# Reading a nanobody interface on serine acetyltransferase, one variant at a time

Target, serine acetyltransferase from Micrococcales (possibly one domain of it): MLLSQDLAANLLGHPRSVSRTASTIMTARFASIALHRAASRLGRRFPLAASMLKQINQAATGADLAWQARIGPGAILFHPQGVVIGQTVTIGARCQIQQGVTIGGLGQAGAIVTPMPMIGSGVRIGAGARILGGVKIGDDANIGANAVVLIDVPPGRTAVGVPARIR

Starting nanobody: QVQLVESGGGSVQAGGSLRLSCAASGYTISDTPKAWFRQAPGKGDERVAVIQGDDGATNYADSVKGRFTISQDNAKNTVYLQMNSLKPEDTALYYCASIKITRDGGVKVNWGQGTQVTVSS

The two are predicted to dock like this:
Amino acid sequence: MLLSQDLAANLLGHPRSVSRTASTIMTARFASIALHRAASRLGRRFPLAASMLKQINQAATGADLAWQARIGPGAILFHPQGVVIGQTVTIGARCQIQQGVTIGGLGQAGAIVTPMPMIGSGVRIGAGARILGGVKIGDDANIGANAVVLIDVPPGRTAVGVPARIR
Amino acid sequence: QVQLVESGGGSVQAGGSLRLSCAASGYTISDTPKAWFRQAPGKGDERVAVIQGDDGATNYADSVKGRFTISQDNAKNTVYLQMNSLKPEDTALYYCASIKITRDGGVKVNWGQGTQVTVSS
């Protein structure tokens, strides 16, 4: 179910055909999500094996996706290289993510482990953006390229800049 | 070299107020994003409040919205957290953070050591 919605999204609006489906499943963008789905499923019982599959995904596609991250159906990592998604991050359905995006924490101080971002559905995230800490990104929000997002972004709004401002 | 020192913690009864201070040395924090975090026993860490140094935009956790106010005093190189209408659930170790965004878009965080806040019923 997840994978079939991922495939449909990653056809990028082209008509479905045998040749189009075959070429799509060979792309790094689809492979990164498919391998993540497998690692996340495997991690329910076999977390070491899930960690190994996550490493294989990173070596093959360049995407650093923690297997514990929850990514909703229909995700498109257009260019998976340099994408980093931390372990308790949640991402809704139909999100579109460009290369070099980091979605993760701010690190830790002693025993403190900072909270992770919660991202809604239909969010578009521009290349090189950093979404950090316990921020909430509302449905259908847009995150500008290279933005550093440290505050919540309301649904449908756009965040741009370093540090990001809501437009 | 860069240091953040929190102060103003302590014990207070429910309904009371406290003001936390986080004084920086080793660099000017006026233009950097600053945040307060807290760690409570048996609960996960929580981002309490953020102030963006350049435009002064603020953001609060739902649990503290309307009760807590983050502010900064550029002349004293200090960020504050005014905590009103305190509840026992606010009992936590509170940490300040200063967030430096490098020219290549990287992020470096400087952390304080923390100050304890205890709210008794």
């Amino acid at each position: 179910m997840l994978l079939s919605q991922d495939l449909a999204a990653n056809l990028l609006g082209h008509p479905r055909s045998v040749s189009r489906t075959a070429s799509t499943i060979m792309t790094a963008r689809f492979a990164s999500i498919a391998l993540h789905r497998a690692a996340s499923r495997l991690g329910r019982r076999f977390p070491l094996a899930a960690s190994m599959l996550k490493q294989i995904n990173q070596a093959a596609t360049g995407a650093d996706l923690a297997w514990q991250a929850r990514i909703g159906p229909g995700a498109i990592l257009f260019h998976p290289q340099g994408v980093v998604i931390g372990q308790t991050v949640t991402i809704g359905a139909r999100c579109q993510i460009q290369q070099g995006v980091t979605i993760g924490g701010l690190g830790q101080a002693g025993a403190i482990v900072t909270p992770m971002p919660m991202i809604g559905s239909g969010v578009r995230i521009g290349a090189g953006a950093r979404i950090l800490g316990g921020v909430k990104i509302g449905d259908d929000a847009n995150i500008g390229a290279n933005a550093v997002v440290l505050i919540d972004v309301p649904p449908g709004r756009t965040a741009v800049g370093v540090p990001a401002r809501i437009r | 070299q860069v240091q953040l020192v929190e102060s103003g913690g302590g014990s207070v009864q429910a309904g009371g107020s406290l003001r936390l201070s986080c004084a920086a040395s080793g660099y000017t924090i006026s233009d950097t994003p600053k945040a307060w975090f807290r760690q409570a026993p048996g609960k996960g860490d929580e981002r309490v409040a953020v102030i963006q140094g350049d435009d002064g935009a603020t953001n609060y956790a739902d649990s503290v919205k309307g009760r807590f106010t983050i502010s900064q005093d550029n002349a004293k190189n200090t960020v504050y957290l005014q905590m009103n209408s305190l509840k026992p659930e606010d009992t936590a170790l509170y940490y300040c953070a200063s967030i430096k965004i490098t020219r290549d878009g990287g992020v470096k965080v400087n952390w304080g050591q923390g100050t304890q806040v205890t709210v008794s019923s």

The target is an enzyme on the bacterial route to cysteine. The structures and outcomes below are all computed, not measured, and may not reflect real binding.

The nanobody's residues are numbered sequentially along the chain, not by an antibody scheme. Its predicted site on the target is mostly loops, with a strand contributing Arg130 and Leu132. Greasy residues dominate: Leu106, Ile112, Leu150, Ile151 and Pro163. Charge sits around them, with Arg165 and Lys136 positive and Asp152 negative.

The binder meets this surface with its second and third CDR loops and a good deal of framework. In CDR2, Val50 and Gln52 lie on Ile151, Asp55 pairs with Arg165, and Asn59 hydrogen-bonds through its side chain to the backbone of Asp152. In CDR3, Ile99 and Ile101 cover Leu106, Leu150 and Pro163. From the framework, Arg47 forms a salt bridge with Asp152, and Trp111 lies across Leu106 and Ala109.

Each variant is compared with the parent sequence, meaning the best design so far. Replacements are carried forward only when the variant is predicted to bind better.

## N59D, I99Y and V107I

Is binding to the target worse or better with N59D in CDR2 plus I99Y and V107I in CDR3?

Result: Worse, and by a large margin, according to the prediction. In the parent sequence, Asn59 touches Ile151 and hydrogen-bonds to the backbone of Asp152, Ile99 fills in against Leu106 and Leu150, and Val107 rests on Leu132. The model cannot place this variant reliably, so its new contacts are unknown. One plausible factor is that Asp59 brings a negative charge close to the target's Asp152.

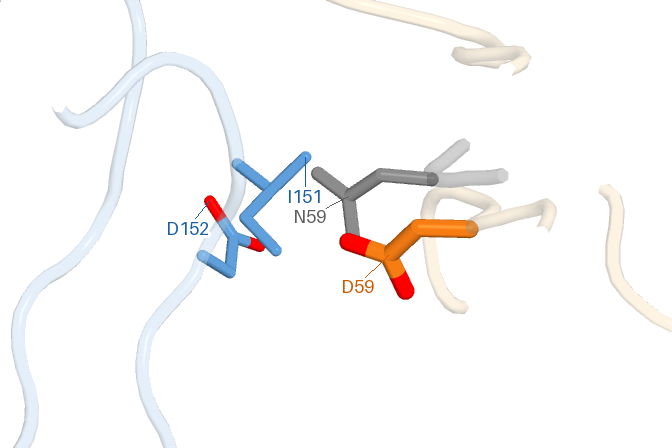
N59D beside target residues Ile151 and Asp152, with the old side chain in gray, the new one in orange and the target in blue. Only one of the repeated predictions is pictured each time, with dashes for its possible hydrogen bonds; only those that persist from model to model count as bonds in the text.

## Q52Y and D55L

How should the variant with Q52Y and D55L, both in CDR2, be ranked against the parent sequence?

Result: Far below it in predicted binding. Gln52 touches Ile151 and Pro163 and hydrogen-bonds to the backbone of Ala164, while Asp55 forms a salt bridge with Arg165. No trustworthy placement emerges for the variant. Leucine has no charge to offer Arg165, which may be part of the problem; the share due to Tyr52 can't be separated.

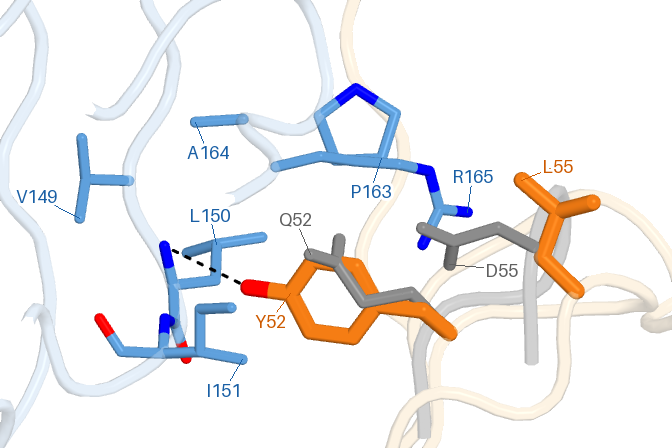
Q52Y and D55L near target residues Ile151, Pro163, Ala164 and Arg165.

## N59E and V109I

Following N59E in CDR2 and V109I in CDR3, how does the binder compare with the parent sequence?

Result: It is predicted to bind much worse. Asn59 again starts with its hydrogen bond to the Asp152 backbone, and Val109 starts against Leu106. The variant's position on the target is too uncertain to read. Glutamate, like aspartate, carries a negative charge towards Asp152, a likely though unproven handicap.

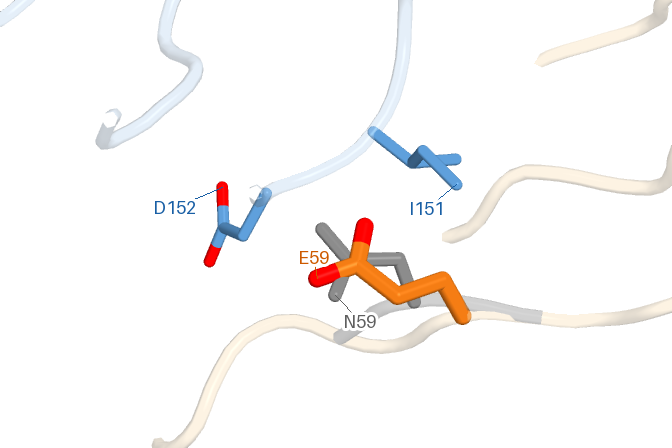
N59E beside target residues Ile151 and Asp152.

## P33S, G53P and V107I

What is the verdict on P33S in CDR1, G53P in CDR2 and V107I in CDR3: a help, a hindrance, or neither?

Result: A help, by prediction, and all three are carried forward. Pro33 contacts Leu150 and Pro163, and Ser33 keeps only a trace of that. Gly53 has no steady contact, whereas Pro53 lies against Pro163. Ile107 keeps Leu132 and adds Arg130. The extra nonpolar surface at 53 and 107 may outweigh what is lost at 33, but the three are not tested apart.

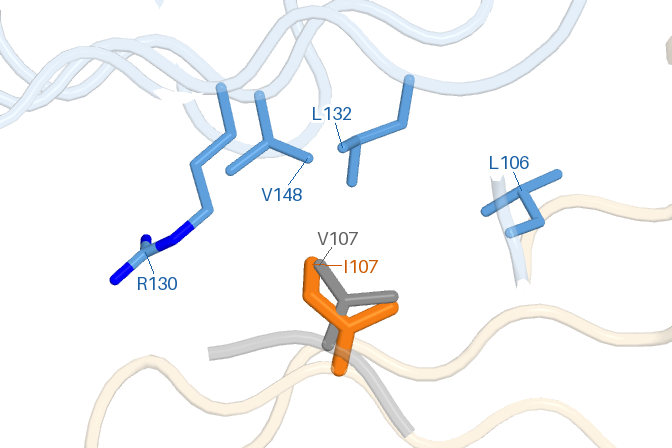
V107I among target residues Leu106, Arg130, Leu132 and Val148.

## V50H and D55S

What do V50H and D55S, both in CDR2, do to binding?

Result: They weaken it, the model predicts, so the parent sequence stays. His50 actually gains contacts, adding Leu150 and a side-chain hydrogen bond to its backbone. Ser55, however, loses the salt bridge with Arg165. Nearby, Arg47 gives up its own hydrogen bond to Leu150, and Pro53 leaves Pro163. Losing the charge at 55 is a reasonable suspect.

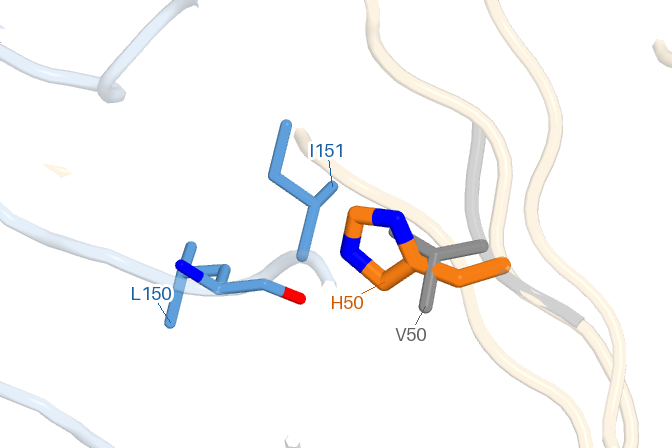
V50H beside target residues Leu150 and Ile151.

## S33R and D55Y

Thinking about S33R in CDR1 with D55Y in CDR2. Worth it?

Result: Probably not; binding is predicted to fall sharply. Ser33 has only slight contact with Leu150 and Pro163, so little is given up there, while Asp55 holds Arg165. The variant has no dependable placement. Tyrosine cannot replace aspartate's negative charge, which may matter opposite an arginine.

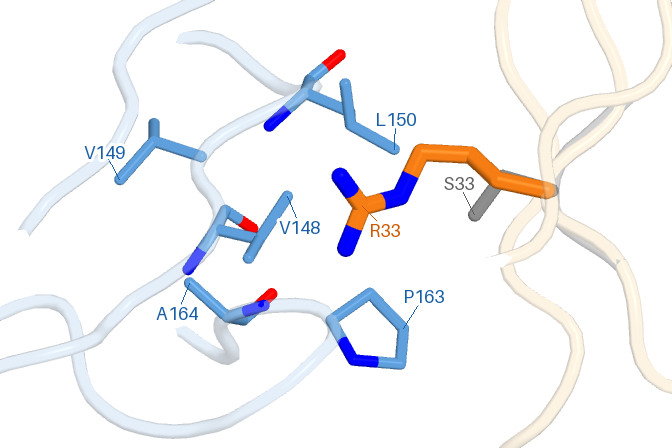
S33R, laid onto the earlier design's pose, near target residues Leu150, Pro163 and Ala164.

## P53V, N59I and I99L

Is binding to the target worse or better with P53V and N59I in CDR2 and I99L in CDR3?

Result: Worse by far, on the model's estimate. Pro53 sits on Pro163, Asn59 bonds to the Asp152 backbone, and Ile99 covers Leu106 and Leu150. Where the variant's side chains end up is unclear. Isoleucine at 59 has no polar group for a hydrogen bond, a possible cause, though the other two replacements could contribute.

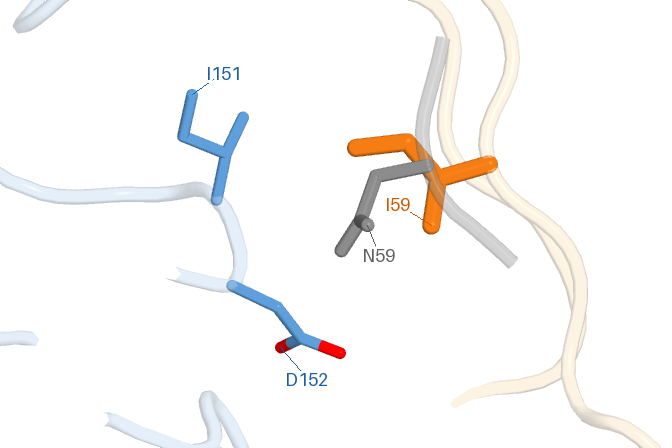
N59I beside target residues Ile151 and Asp152.

## Q52L and A57I

How should the variant with Q52L and A57I, both in CDR2, be ranked against the parent sequence?

Result: Above it in predicted binding, and both replacements are carried forward. Gln52 gives up its hydrogen bond to the Ala164 backbone, but Leu52 stays on Ile151 and Pro163 and reaches Arg165. Ala57 has no steady contact; Ile57 lies along Arg165. Pro53 also gains a hydrogen bond from its backbone to Arg165. Larger nonpolar side chains seem to suit this patch, although the pair is tested only together.

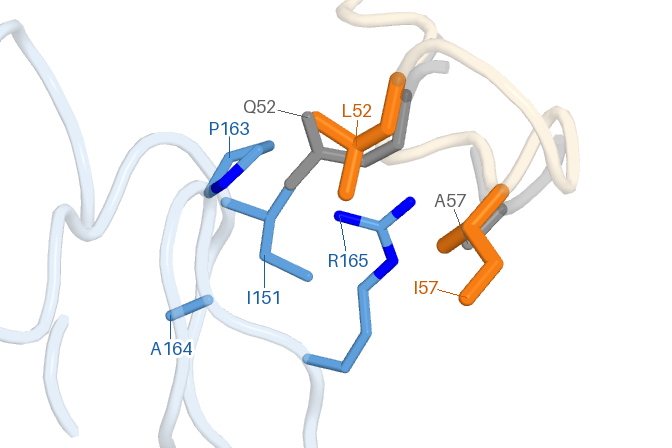
Q52L and A57I around target residues Ile151, Pro163, Ala164 and Arg165.

## P53A, D55E and G105I

Following P53A and D55E in CDR2 and G105I in CDR3, how does the binder compare with the parent sequence?

Result: It is predicted to bind worse. Glu55 keeps the salt bridge with Arg165, as its charge would suggest. Ala53, though, loses Pro163 and the backbone hydrogen bond to Arg165, and Ile105 loses Gly105's backbone hydrogen bond to Arg130. Those losses look like the likelier source of the drop.

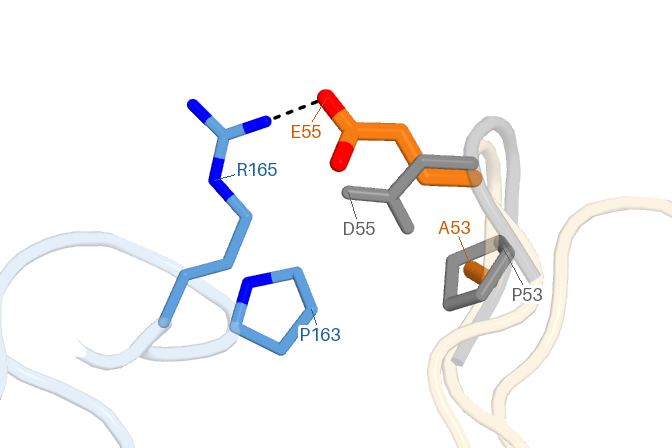
D55E and P53A near target residues Pro163 and Arg165.

## S33Q, L52A and P53R

What is the verdict on S33Q in CDR1 with L52A and P53R in CDR2: a help, a hindrance, or neither?

Result: A hindrance, and a large one, in the prediction. Gln33 gains contact with Leu150 and a side-chain hydrogen bond to its backbone. Arg53 stays on Pro163 but loses the backbone bond to Arg165. Ala52 keeps only a faint touch on Ile151, where Leu52 covers Ile151, Pro163 and Arg165. Alanine is probably too small to fill that space.

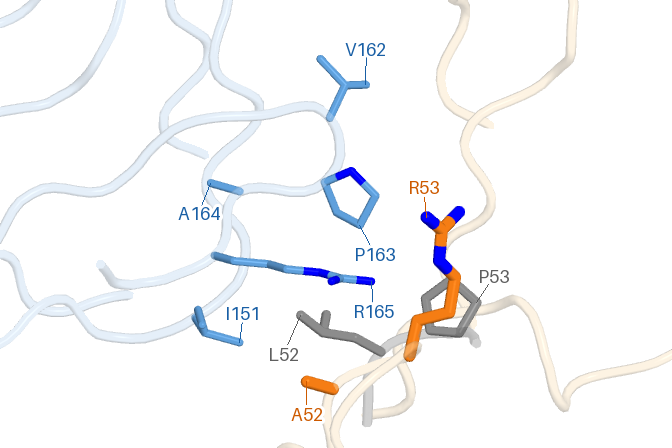
L52A and P53R near target residues Ile151, Pro163 and Arg165.

## S33A, D55N and N59K

What do S33A in CDR1 and D55N and N59K in CDR2 do to binding?

Result: They weaken it greatly, as modelled. Ala33 changes little. Asn55, which is neutral, only grazes Arg165, although neighboring Asp54 picks up a salt bridge there. Lys59 still touches Ile151 but loses the hydrogen bond to the Asp152 backbone. The missing charge at 55 and the missing bond at 59 may both count.

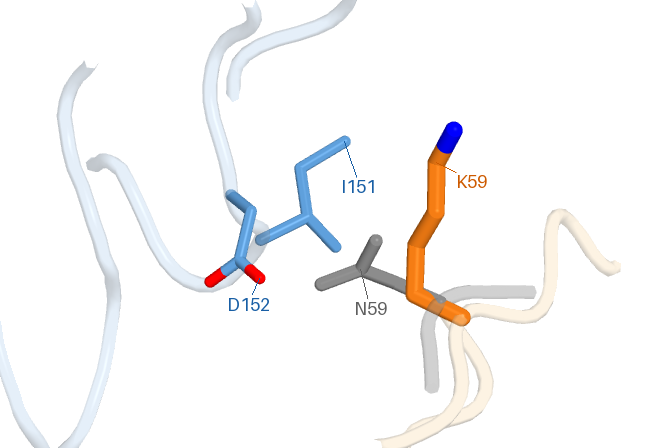
N59K beside target residues Ile151 and Asp152.

## L52F, I99F and G106D

Thinking about L52F in CDR2 with I99F and G106D in CDR3. Worth it?

Result: Probably not; a steep fall in binding is predicted. Leu52 and Ile99 are both well buried against the target, while Gly106 has only marginal contact with Arg130. The model offers no clear placement, so the contacts can't explain the result. Phenylalanine's extra bulk at 52 and 99 is one possibility.

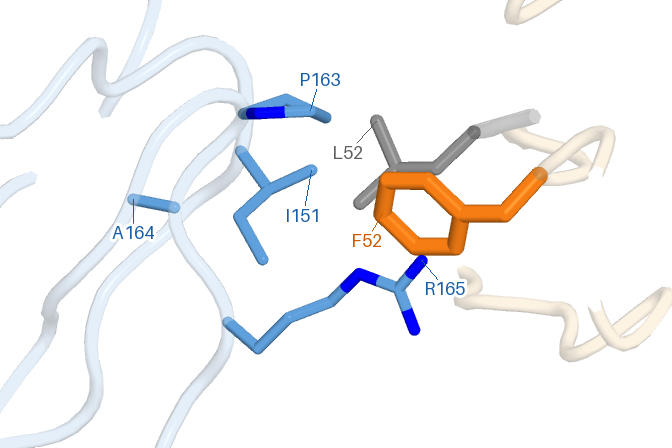
L52F near target residues Ile151, Pro163, Ala164 and Arg165.

## P53T, N59F and G105N

Is binding to the target worse or better with P53T and N59F in CDR2 and G105N in CDR3?

Result: Much worse, by the model's reckoning. Asn105 preserves the backbone hydrogen bond to Arg130. Thr53 loses both Pro163 and Arg165, and Phe59 keeps Ile151 but not the bond to Asp152. Phenylalanine's side chain cannot hydrogen-bond as asparagine's does, which probably contributes.

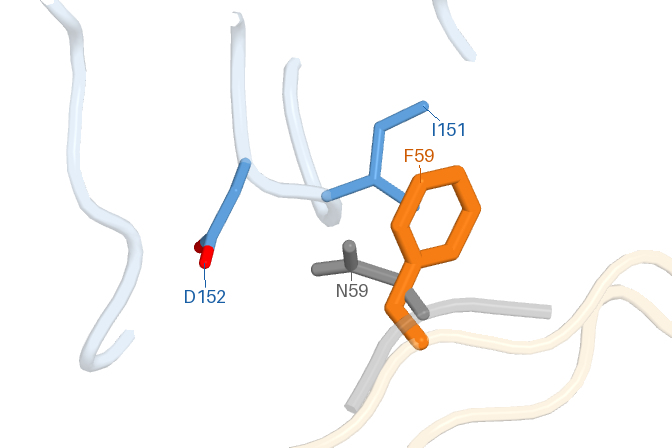
N59F beside target residues Ile151 and Asp152.

## L52T, I57V and G106Y

How should the variant with L52T and I57V in CDR2 and G106Y in CDR3 be ranked against the parent sequence?

Result: Far below it in predicted binding. Thr52 holds Ile151 but drops Pro163 and Arg165, and Val57 also lets go of Arg165. Tyr106 finds no steady contact. Both CDR2 side chains are now smaller, which likely leaves the patch less well covered.

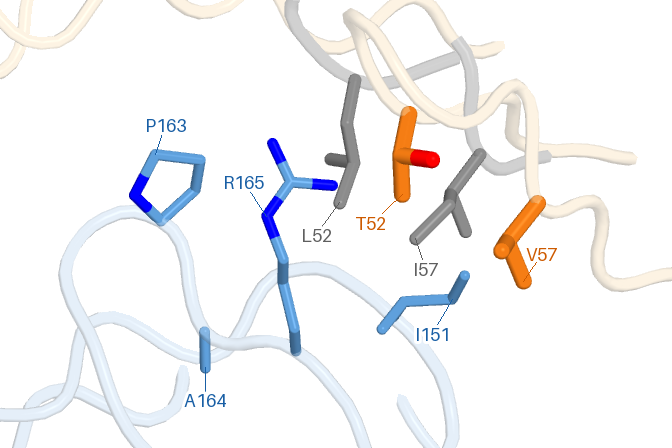
L52T and I57V near target residues Ile151, Pro163 and Arg165.

## D55Y and N59G

Following D55Y and N59G, both in CDR2, how does the binder compare with the parent sequence?

Result: It is predicted to bind far worse. Tyr55 rests on Arg165 without a salt bridge, and Gly59 has no steady contact at all. With no side chain, glycine cannot supply asparagine's hydrogen bond, a probable part of the loss.

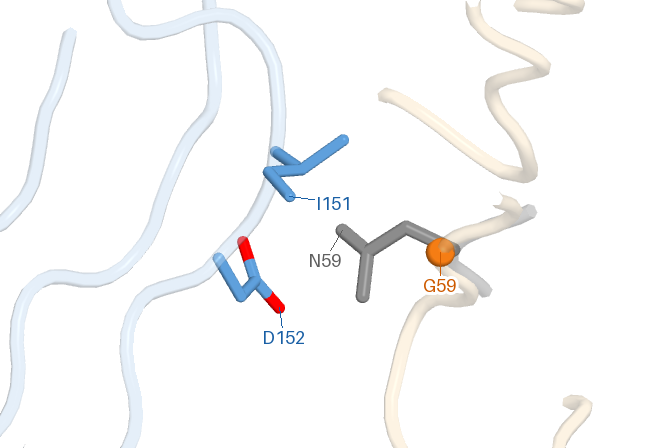
N59G beside target residues Ile151 and Asp152.

## The best design

The best design is the parent sequence carrying P33S, Q52L, G53P, A57I and V107I. Its binding is predicted to be far better than the starting nanobody's.

Final nanobody: QVQLVESGGGSVQAGGSLRLSCAASGYTISDTSKAWFRQAPGKGDERVAVILPDDGITNYADSVKGRFTISQDNAKNTVYLQMNSLKPEDTALYYCASIKITRDGGIKVNWGQGTQVTVSS

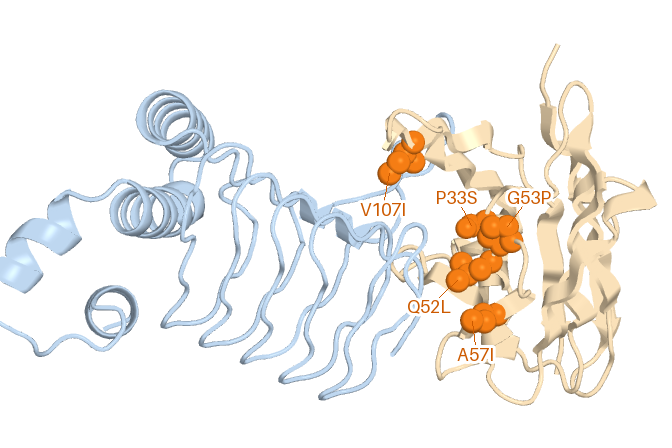
The whole final complex, with the target in pale blue, the binder in pale orange and the side chains that differ from the start as orange spheres.

## What this target wants from a binder

The predictions favor a CDR2 that is greasy in the middle and polar at chosen points. Position 52 sits over Ile151 and Pro163 and favors leucine; variants with tyrosine, phenylalanine, alanine or threonine there all fall far behind. Proline at 53 and isoleucine at 57 extend that cover to Arg165.

Position 55 faces Arg165 and calls for a negative charge. Every variant with a neutral residue there loses ground. Glutamate keeps the salt bridge, but its variant also fares worse, alongside other changes, so aspartate remains the safer choice.

Position 59 favors asparagine, which bonds to the Asp152 backbone. Acidic, basic, greasy and absent side chains all appear in variants predicted to be far worse, though always with companions.

In CDR3, isoleucine at 99 suits the pocket of Leu106 and Leu150, and glycine at 105 is best left alone. Isoleucine at 107 appears in one poor variant and one good one, so its own effect is open. Position 33 tolerates serine, while its other replacements were only tried in losing company.

Arg47 with Asp152, Asp62 with Lys136, Ile101 on Pro163 and Trp111 on Leu106 hold in the final model but were never varied. Keeping them is prudent, not proven.